# Fitting a minibinder to ribosome-binding factor A

The binder covers a patch of ribosome-binding factor A where a helix, neighbouring strands and loops present hydrophobic side chains and exposed backbone, bordered by charged residues. This target comes from an unclassified Spirochaetota bacterium.

Target sequence: MDYRTQKLEELIKEKLSLLLVKGLKDPRLLDSFITILDVKLARDGRSAKVIISVIGSEKEKSDAIRGFESARGFIQMKIGKELRVKYIPHLYFQLDDETEDRVRLVHRLIELERGEE

The binder has 68 residues and meets the patch mainly through helices 1 and 3.

Starting sequence: DRERREATEAYREARRELRRAPESELRPVLRRAARRFRRLQRAFGEGVSRSIRRQLNDFLNMLLRAVR

A model of the two together, with the target as the first chain:
Amino acid sequence: MDYRTQKLEELIKEKLSLLLVKGLKDPRLLDSFITILDVKLARDGRSAKVIISVIGSEKEKSDAIRGFESARGFIQMKIGKELRVKYIPHLYFQLDDETEDRVRLVHRLIELERGEE
Amino acid sequence: DRERREATEAYREARRELRRAPESELRPVLRRAARRFRRLQRAFGEGVSRSIRRQLNDFLNMLLRAVR
């Protein structure tokens, strides 16, 4: 694991987290319970996945993603000004897969308790 | 679910305070939010879902790192 890549991922995560609470005005981002869990840079450094956790309905989750996508240009501009890199990576916003893993685990436990296989 | 709504309201309150505060005061605001979140989690007891507890804790950790 490259320390420079890890440092940039953490810096993007930190700046985005501050921007979320201080600077983004989209109601879909203001009214939803959102946490930035992780930022993963692509190997070429030209893009990054932003992993987001949202507590709420499926509508609130999709609205949060749409809010981030609508604000992508603004986010990249603001974060780019604060970074010392030549180019801010393009940000792709994704919901956390952990919710799927939890649903699968709970479903499996229910099946075992009821004897369903 | 009432516990999810209470957690969301506490989160929204913390965000409103952070929005108003100057950047130099963000750590004190986050410490107050952390105390409120801990009291809330104790009041819920074992009924609070692990995902809600994790989300509250991750939010605090995310921002405490960011204002370091």

Every structure and binding outcome here is computed, and none comes from an experiment. Each step changes the parent, meaning the best binder so far, and is judged against it.

## Step 1: Arg15 to Glu, Gln55 to Ser

Problem: What follows from reversing a charge in helix 1 and shortening a polar side chain in helix 3?

Solution: The pair is predicted to impair binding severely. In the parent, Arg15 hydrogen-bonds to the backbone of target Leu20 and Leu29, while Gln55 bonds to target Phe33, Thr35 and Ser53. The variant cannot be placed reliably, so its contacts are unknown.

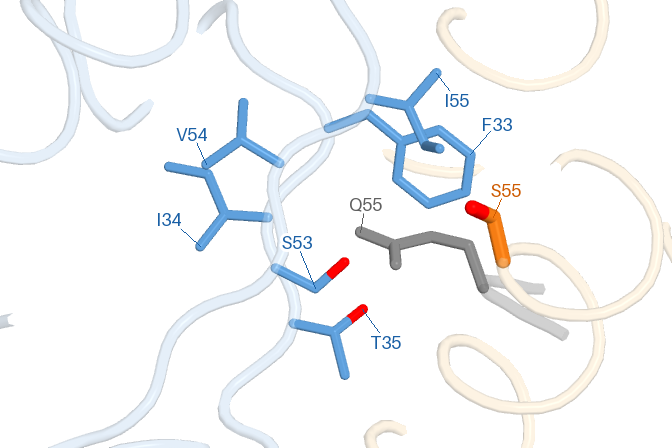
Gln55 to Ser is overlaid on the parent's pose near target Phe33, Thr35 and Ser53, with the old side chain gray, the new one orange and target residues blue. Dashes in these pictures mark polar contacts in a single prediction; some don't hold up in repeat predictions, and the text doesn't count them.

## Step 2: Tyr11 to Leu, Arg12 to Gly

Problem: How do two smaller neighbours fare in helix 1?

Solution: They are expected to hurt badly. Tyr11 packs against target Phe33 and bonds to the backbone of target Ile34, and Arg12 bonds to that of target Asp31. Neither replacement can make side-chain hydrogen bonds, which may explain why no dependable pose emerges.

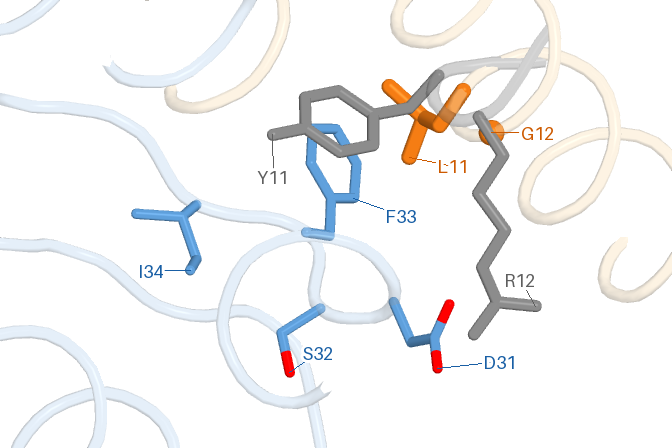
Tyr11 to Leu and Arg12 to Gly are overlaid on the parent's pose beside target Asp31, Phe33 and Ile34.

## Step 3: Arg15 to Glu, Arg54 to Ser

Problem: What if helices 1 and 3 each exchange an arginine?

Solution: This is predicted to impair binding greatly. The parent's Arg54 forms a salt bridge with target Glu98, which serine cannot do. Glutamate at 15 cannot donate hydrogen bonds to backbone oxygens as arginine does. The variant's placement is uncertain, and either change could be responsible.

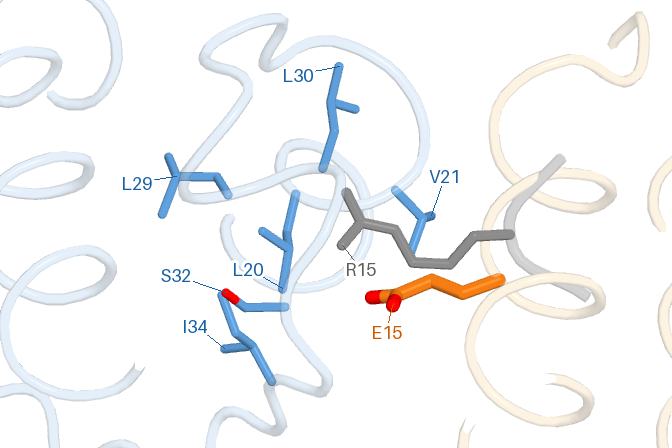
Arg15 to Glu is overlaid on the parent's pose near target Leu20, Val21, Leu29 and Leu30.

## Step 4: Asp58 to Asn, Met62 to Phe

Problem: What do a neutral amide and an aromatic ring do in helix 3?

Solution: Together they are predicted to improve binding greatly, and this variant becomes the parent. Asp58 only packs against target Leu37, whereas Asn58 adds hydrogen bonds to target Lys13, Thr35 and the Ile36 backbone, plausibly because an amide both donates and accepts. Position 62 keeps target Ser17 but trades Thr35 and Ile36 for the hydrophobic Leu18 and Val21. The pose shifts, bringing binder Tyr11 against target Val21 and Ser32.

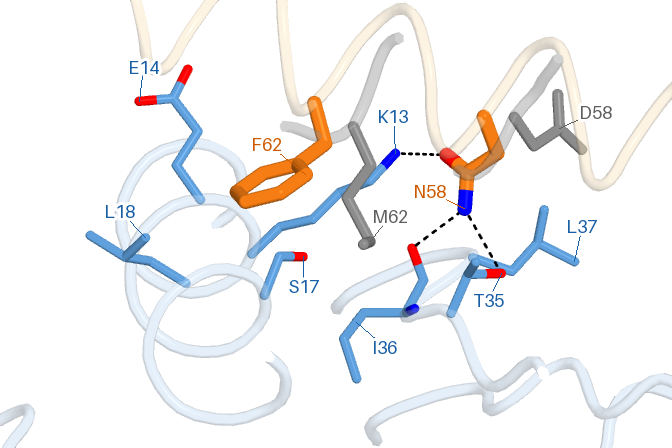
Asp58 to Asn and Met62 to Phe appear with target Lys13, Ser17, Leu18, Thr35 and Ile36.

## Step 5: Tyr11 to Glu, Arg19 to Phe

Problem: Suppose helix 1 takes an acid midway and a ring near its end?

Solution: The combination is expected to hurt greatly. The parent's Tyr11 lies against target Val21 and Phe33, and Arg19 reaches target Lys22 and the Leu24 backbone. No trustworthy pose results, perhaps partly because a charge at 11 suits those hydrophobic neighbours poorly.

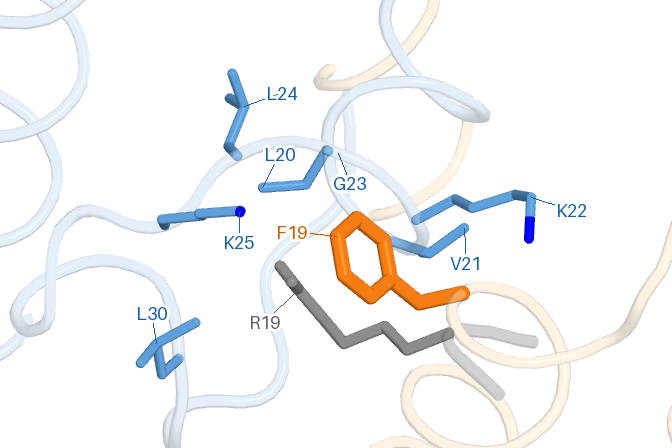
Arg19 to Phe is overlaid on the parent's pose near target Lys22 and Leu24.

## Step 6: Arg54 to Phe, Arg65 to His

Problem: How does helix 3 fare with rings replacing two arginines?

Solution: The swap is predicted to impair binding sharply. Phe54 keeps the packing against target Leu37 but loses the parent's salt bridge to target Asp96. His65 only grazes target Glu14, the salt-bridge partner of Arg65. Charge pairing at these edges therefore seems valuable.

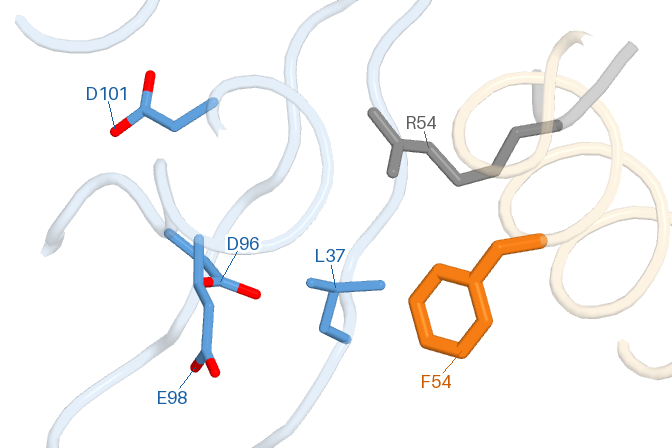
Arg54 to Phe is shown with target Leu37 and Asp96.

## Step 7: Leu26 to Phe, Phe62 to Leu

Problem: What happens when helices 2 and 3 trade leucine and phenylalanine?

Solution: The trade is expected to hurt considerably. Phe26 keeps target Lys22 and adds target Leu18, but Leu62 leaves target Ser17, Leu18 and Val21 for Lys13. Binder Ala7 and Tyr11 also lose packing gained in step 4, suggesting that the ring at 62 supports the shifted pose.

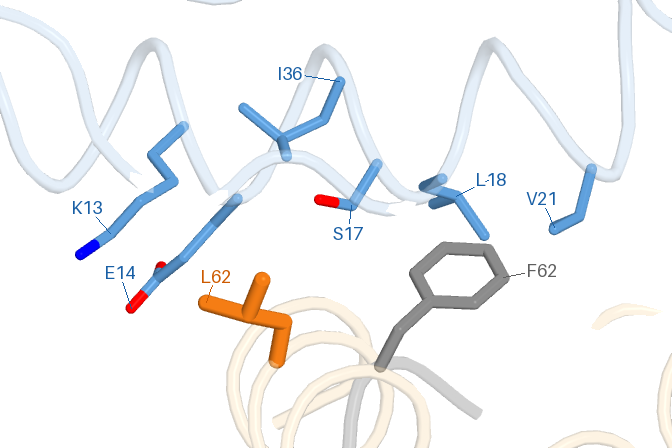
Phe62 to Leu is shown with target Lys13, Ser17, Leu18 and Val21.

## Step 8: Arg54 to Ala, Asn58 to Asp

Problem: What comes of pairing alanine with the original aspartate in helix 3?

Solution: These changes are predicted to impair binding heavily. Ala54 makes no lasting contact, giving up target Asp96 and Leu37. Asp58 still touches target Leu37 but lacks the amide's hydrogen bonds, so a similar shape appears insufficient.

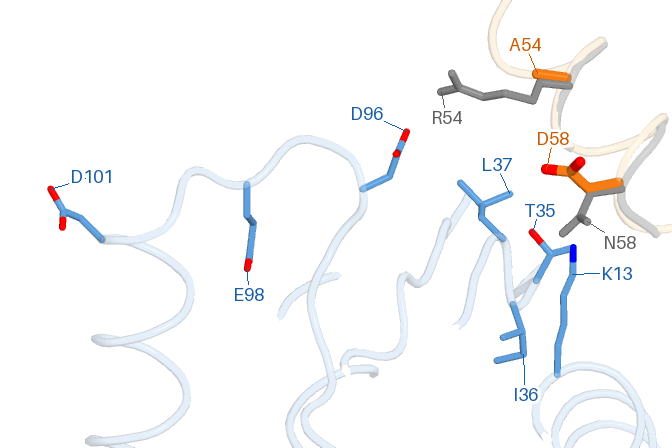
Arg54 to Ala and Asn58 to Asp appear with target Lys13, Thr35, Leu37 and Asp96.

## Step 9: Thr8 to Lys, Gln55 to Trp

Problem: What effect do larger side chains in helices 1 and 3 have?

Solution: Predicted binding is about the same, and the parent stays. Lys8 rests against target Phe33 and Ile55, which Thr8 only brushes. Trp55 adds packing against target Ile34 but loses hydrogen bonds to target Thr35 and Ser53. Gains and losses may cancel.

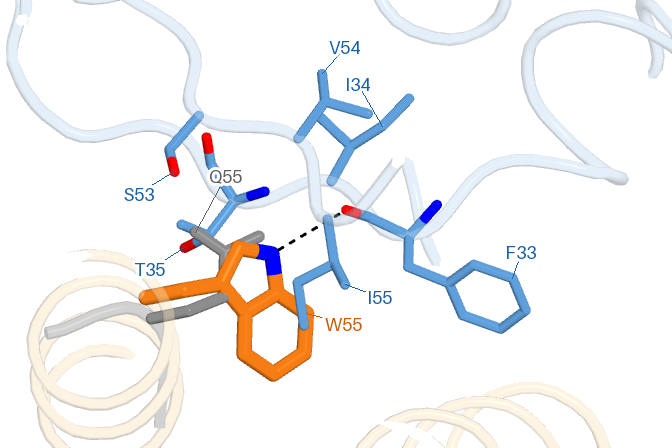
Gln55 to Trp is shown with target Phe33, Ile34, Thr35, Ser53 and Ile55.

## Step 10: Arg19 to Gly, Arg54 to Gly

Problem: How does the design respond to a glycine in each of helices 1 and 3?

Solution: The glycines are expected to hurt severely. They remove the side chains that reach target Lys22, Leu24, Leu37 and Asp96, and may also loosen the helices. The variant has no reliable placement.

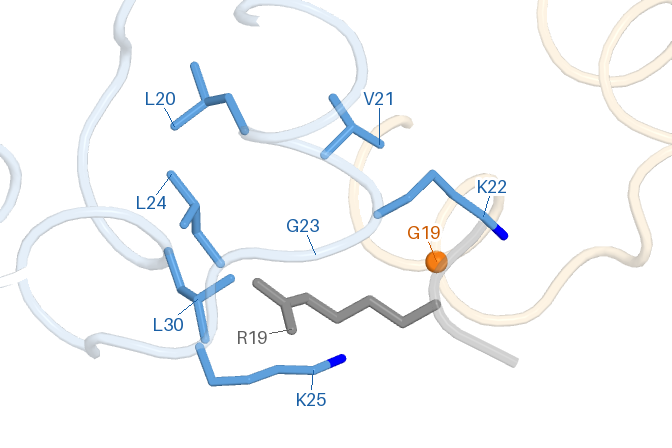
Arg19 to Gly is shown with target Lys22 and Leu24.

## Step 11: Gln55 to Glu, Phe59 to Val

Problem: What about an acid and a small branched residue in helix 3?

Solution: This pair is predicted to impair binding strongly. The parent's Phe59 covers target Val21, Phe33 and Thr35, a span valine probably cannot match. Glutamate at 55 lacks the hydrogen-bond donor that glutamine offers near target Ser53. Without a credible pose, both explanations remain tentative.

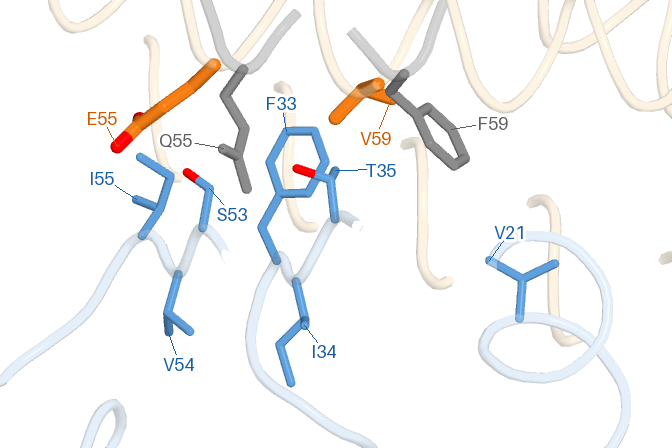
Gln55 to Glu and Phe59 to Val are overlaid on the parent's pose near target Val21, Phe33 and Ser53.

## Step 12: Ala7 to Met, Asn58 to Met

Problem: How do flexible methionines serve in helices 1 and 3?

Solution: They are expected to hurt a great deal. Ala7 touches target Phe33, whereas Met7 finds no steady partner. Met58 keeps target Leu37 but forfeits the hydrogen bonds, again suggesting that this site favors an amide.

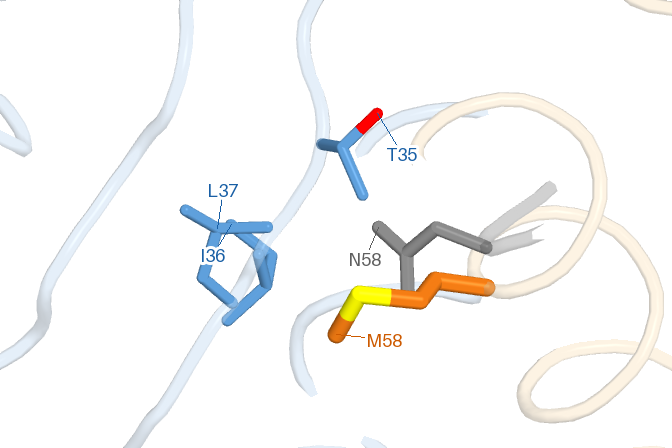
Asn58 to Met is shown near target Thr35, Ile36 and Leu37, with the parent overlaid on the new pose.

## Step 13: Arg19 to Gln, Gln55 to Ala

Problem: What results from neutralizing a charge in helix 1 and trimming a side chain in helix 3?

Solution: The changes are expected to help, and both pass into the new parent. Gln19 keeps target Lys22 but loses the bond to the target's Leu24 backbone. Ala55 gives up glutamine's hydrogen bonds while still touching target Phe33 and Ile55. Elsewhere, binder Ser51 gains hydrogen bonds to target Asp101, and binder Leu56 meets target Phe33. Alanine may let helix 3 settle differently, though neither change is tested alone.

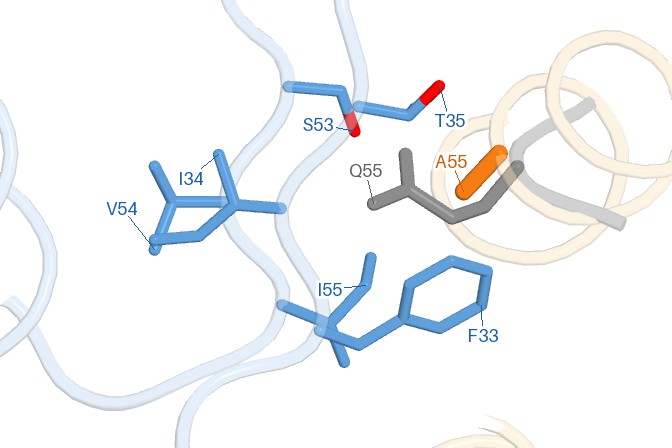
Gln55 to Ala is shown with target Phe33, Thr35, Ser53 and Ile55.

## Step 14: Ala7 to Gly, Tyr11 to Trp

Problem: What if one helix 1 residue shrinks while another grows?

Solution: This is predicted to impair binding. Gly7 hardly reaches target Phe33. Trp11 keeps the bond to the target's Ile34 backbone but packs against target Leu30 instead of Val21. Binder Arg15 loses its bonds to the backbone of target Leu20 and Leu29, possibly displaced by the larger ring.

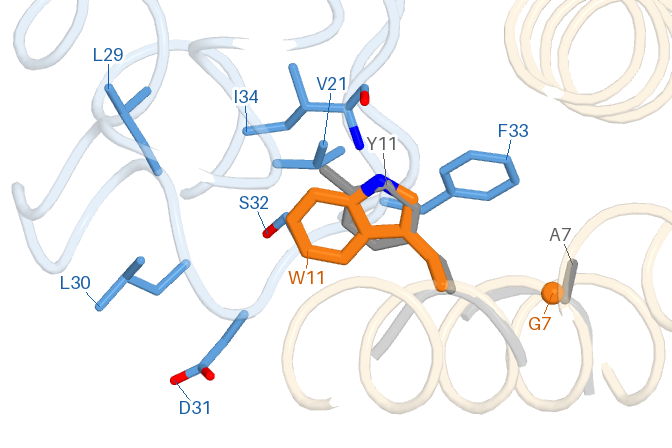
Ala7 to Gly and Tyr11 to Trp appear with target Val21, Leu30, Phe33 and Ile34.

## Step 15: Thr8 to Ala, Ala55 to Leu

Problem: How do more hydrophobic residues in helices 1 and 3 compare?

Solution: They are expected to hurt greatly. Position 8 remains marginal to the interface, while Leu55 adds target Thr35, Ser53 and Val54 to its neighbours. These contacts do not explain the result, and neither does bulk alone, since tryptophan is tolerated in step 9.

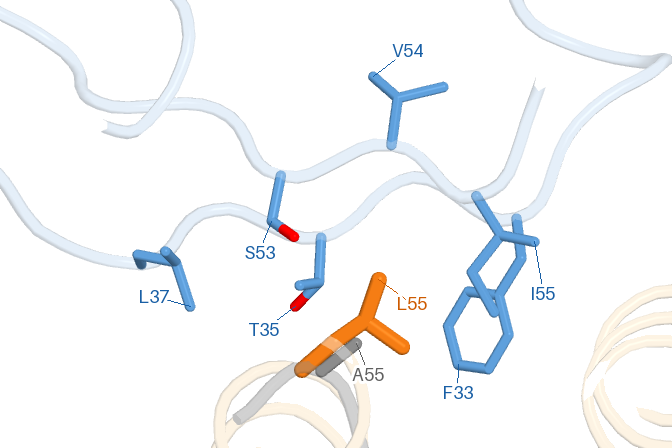
Ala55 to Leu is shown with target Phe33, Thr35, Ser53, Val54 and Ile55.

## Step 16: Leu56 to Gln, Asn58 to Tyr

Problem: What do glutamine and tyrosine bring to the middle of helix 3?

Solution: They are predicted to impair binding severely. The parent's Leu56 packs against target Phe33, and Asn58 bonds to target Lys13, Thr35 and Ile36. Glutamine may suit that aromatic neighbour poorly, and tyrosine probably cannot reproduce the amide's bonds, but the pose is too uncertain to tell.

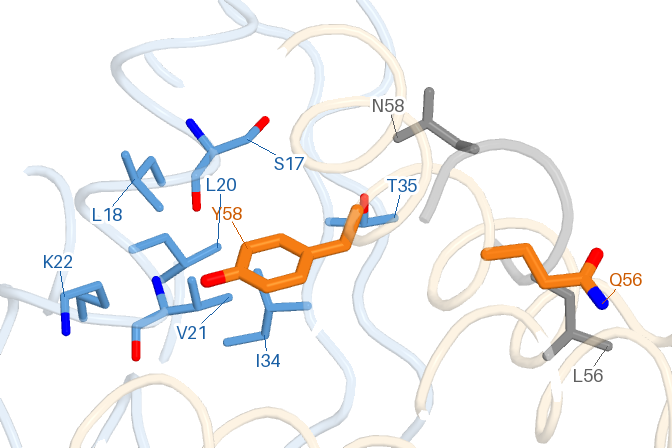
Leu56 to Gln and Asn58 to Tyr are overlaid on the parent's pose with target Ser17, Val21 and Thr35.

## What this target wants

The best design carries Arg19 to Gln, Gln55 to Ala, Asp58 to Asn and Met62 to Phe, which together are predicted to improve binding greatly over the start.

Final sequence: DRERREATEAYREARRELQRAPESELRPVLRRAARRFRRLQRAFGEGVSRSIRRALNNFLNFLLRAVR

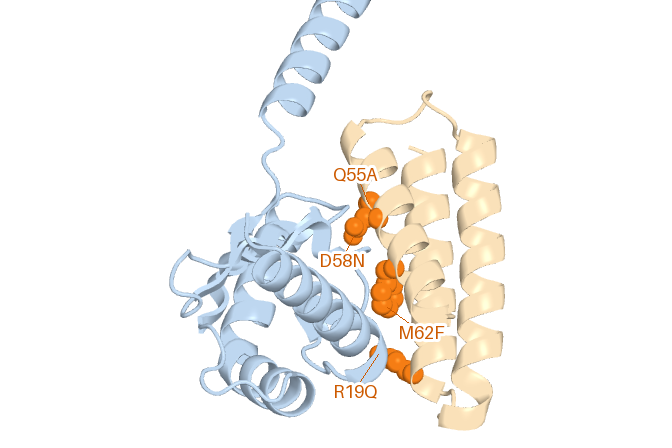
The final complex shows the target in pale blue, the binder in pale orange and the changed side chains as orange spheres.

The predictions favor an aromatic centre, with binder Tyr11 and Phe59 against target Val21 and Phe33, and binder Phe62 against target Ser17, Leu18 and Val21. Around it, they favor hydrogen bonds to the target's backbone from binder Tyr11, Arg12, Arg15 and Asn58, and salt bridges from binder Arg54 and Arg65 to target Asp96 and Glu14. Alanine is favored at binder position 55, at least alongside Gln19.

They disfavor acids at binder positions 11, 15 and 58, smaller aliphatic residues in place of the central rings, loss of the charge at 54, and glycine in the contacting helices. Because every change comes paired with another, each single-position preference remains an inference.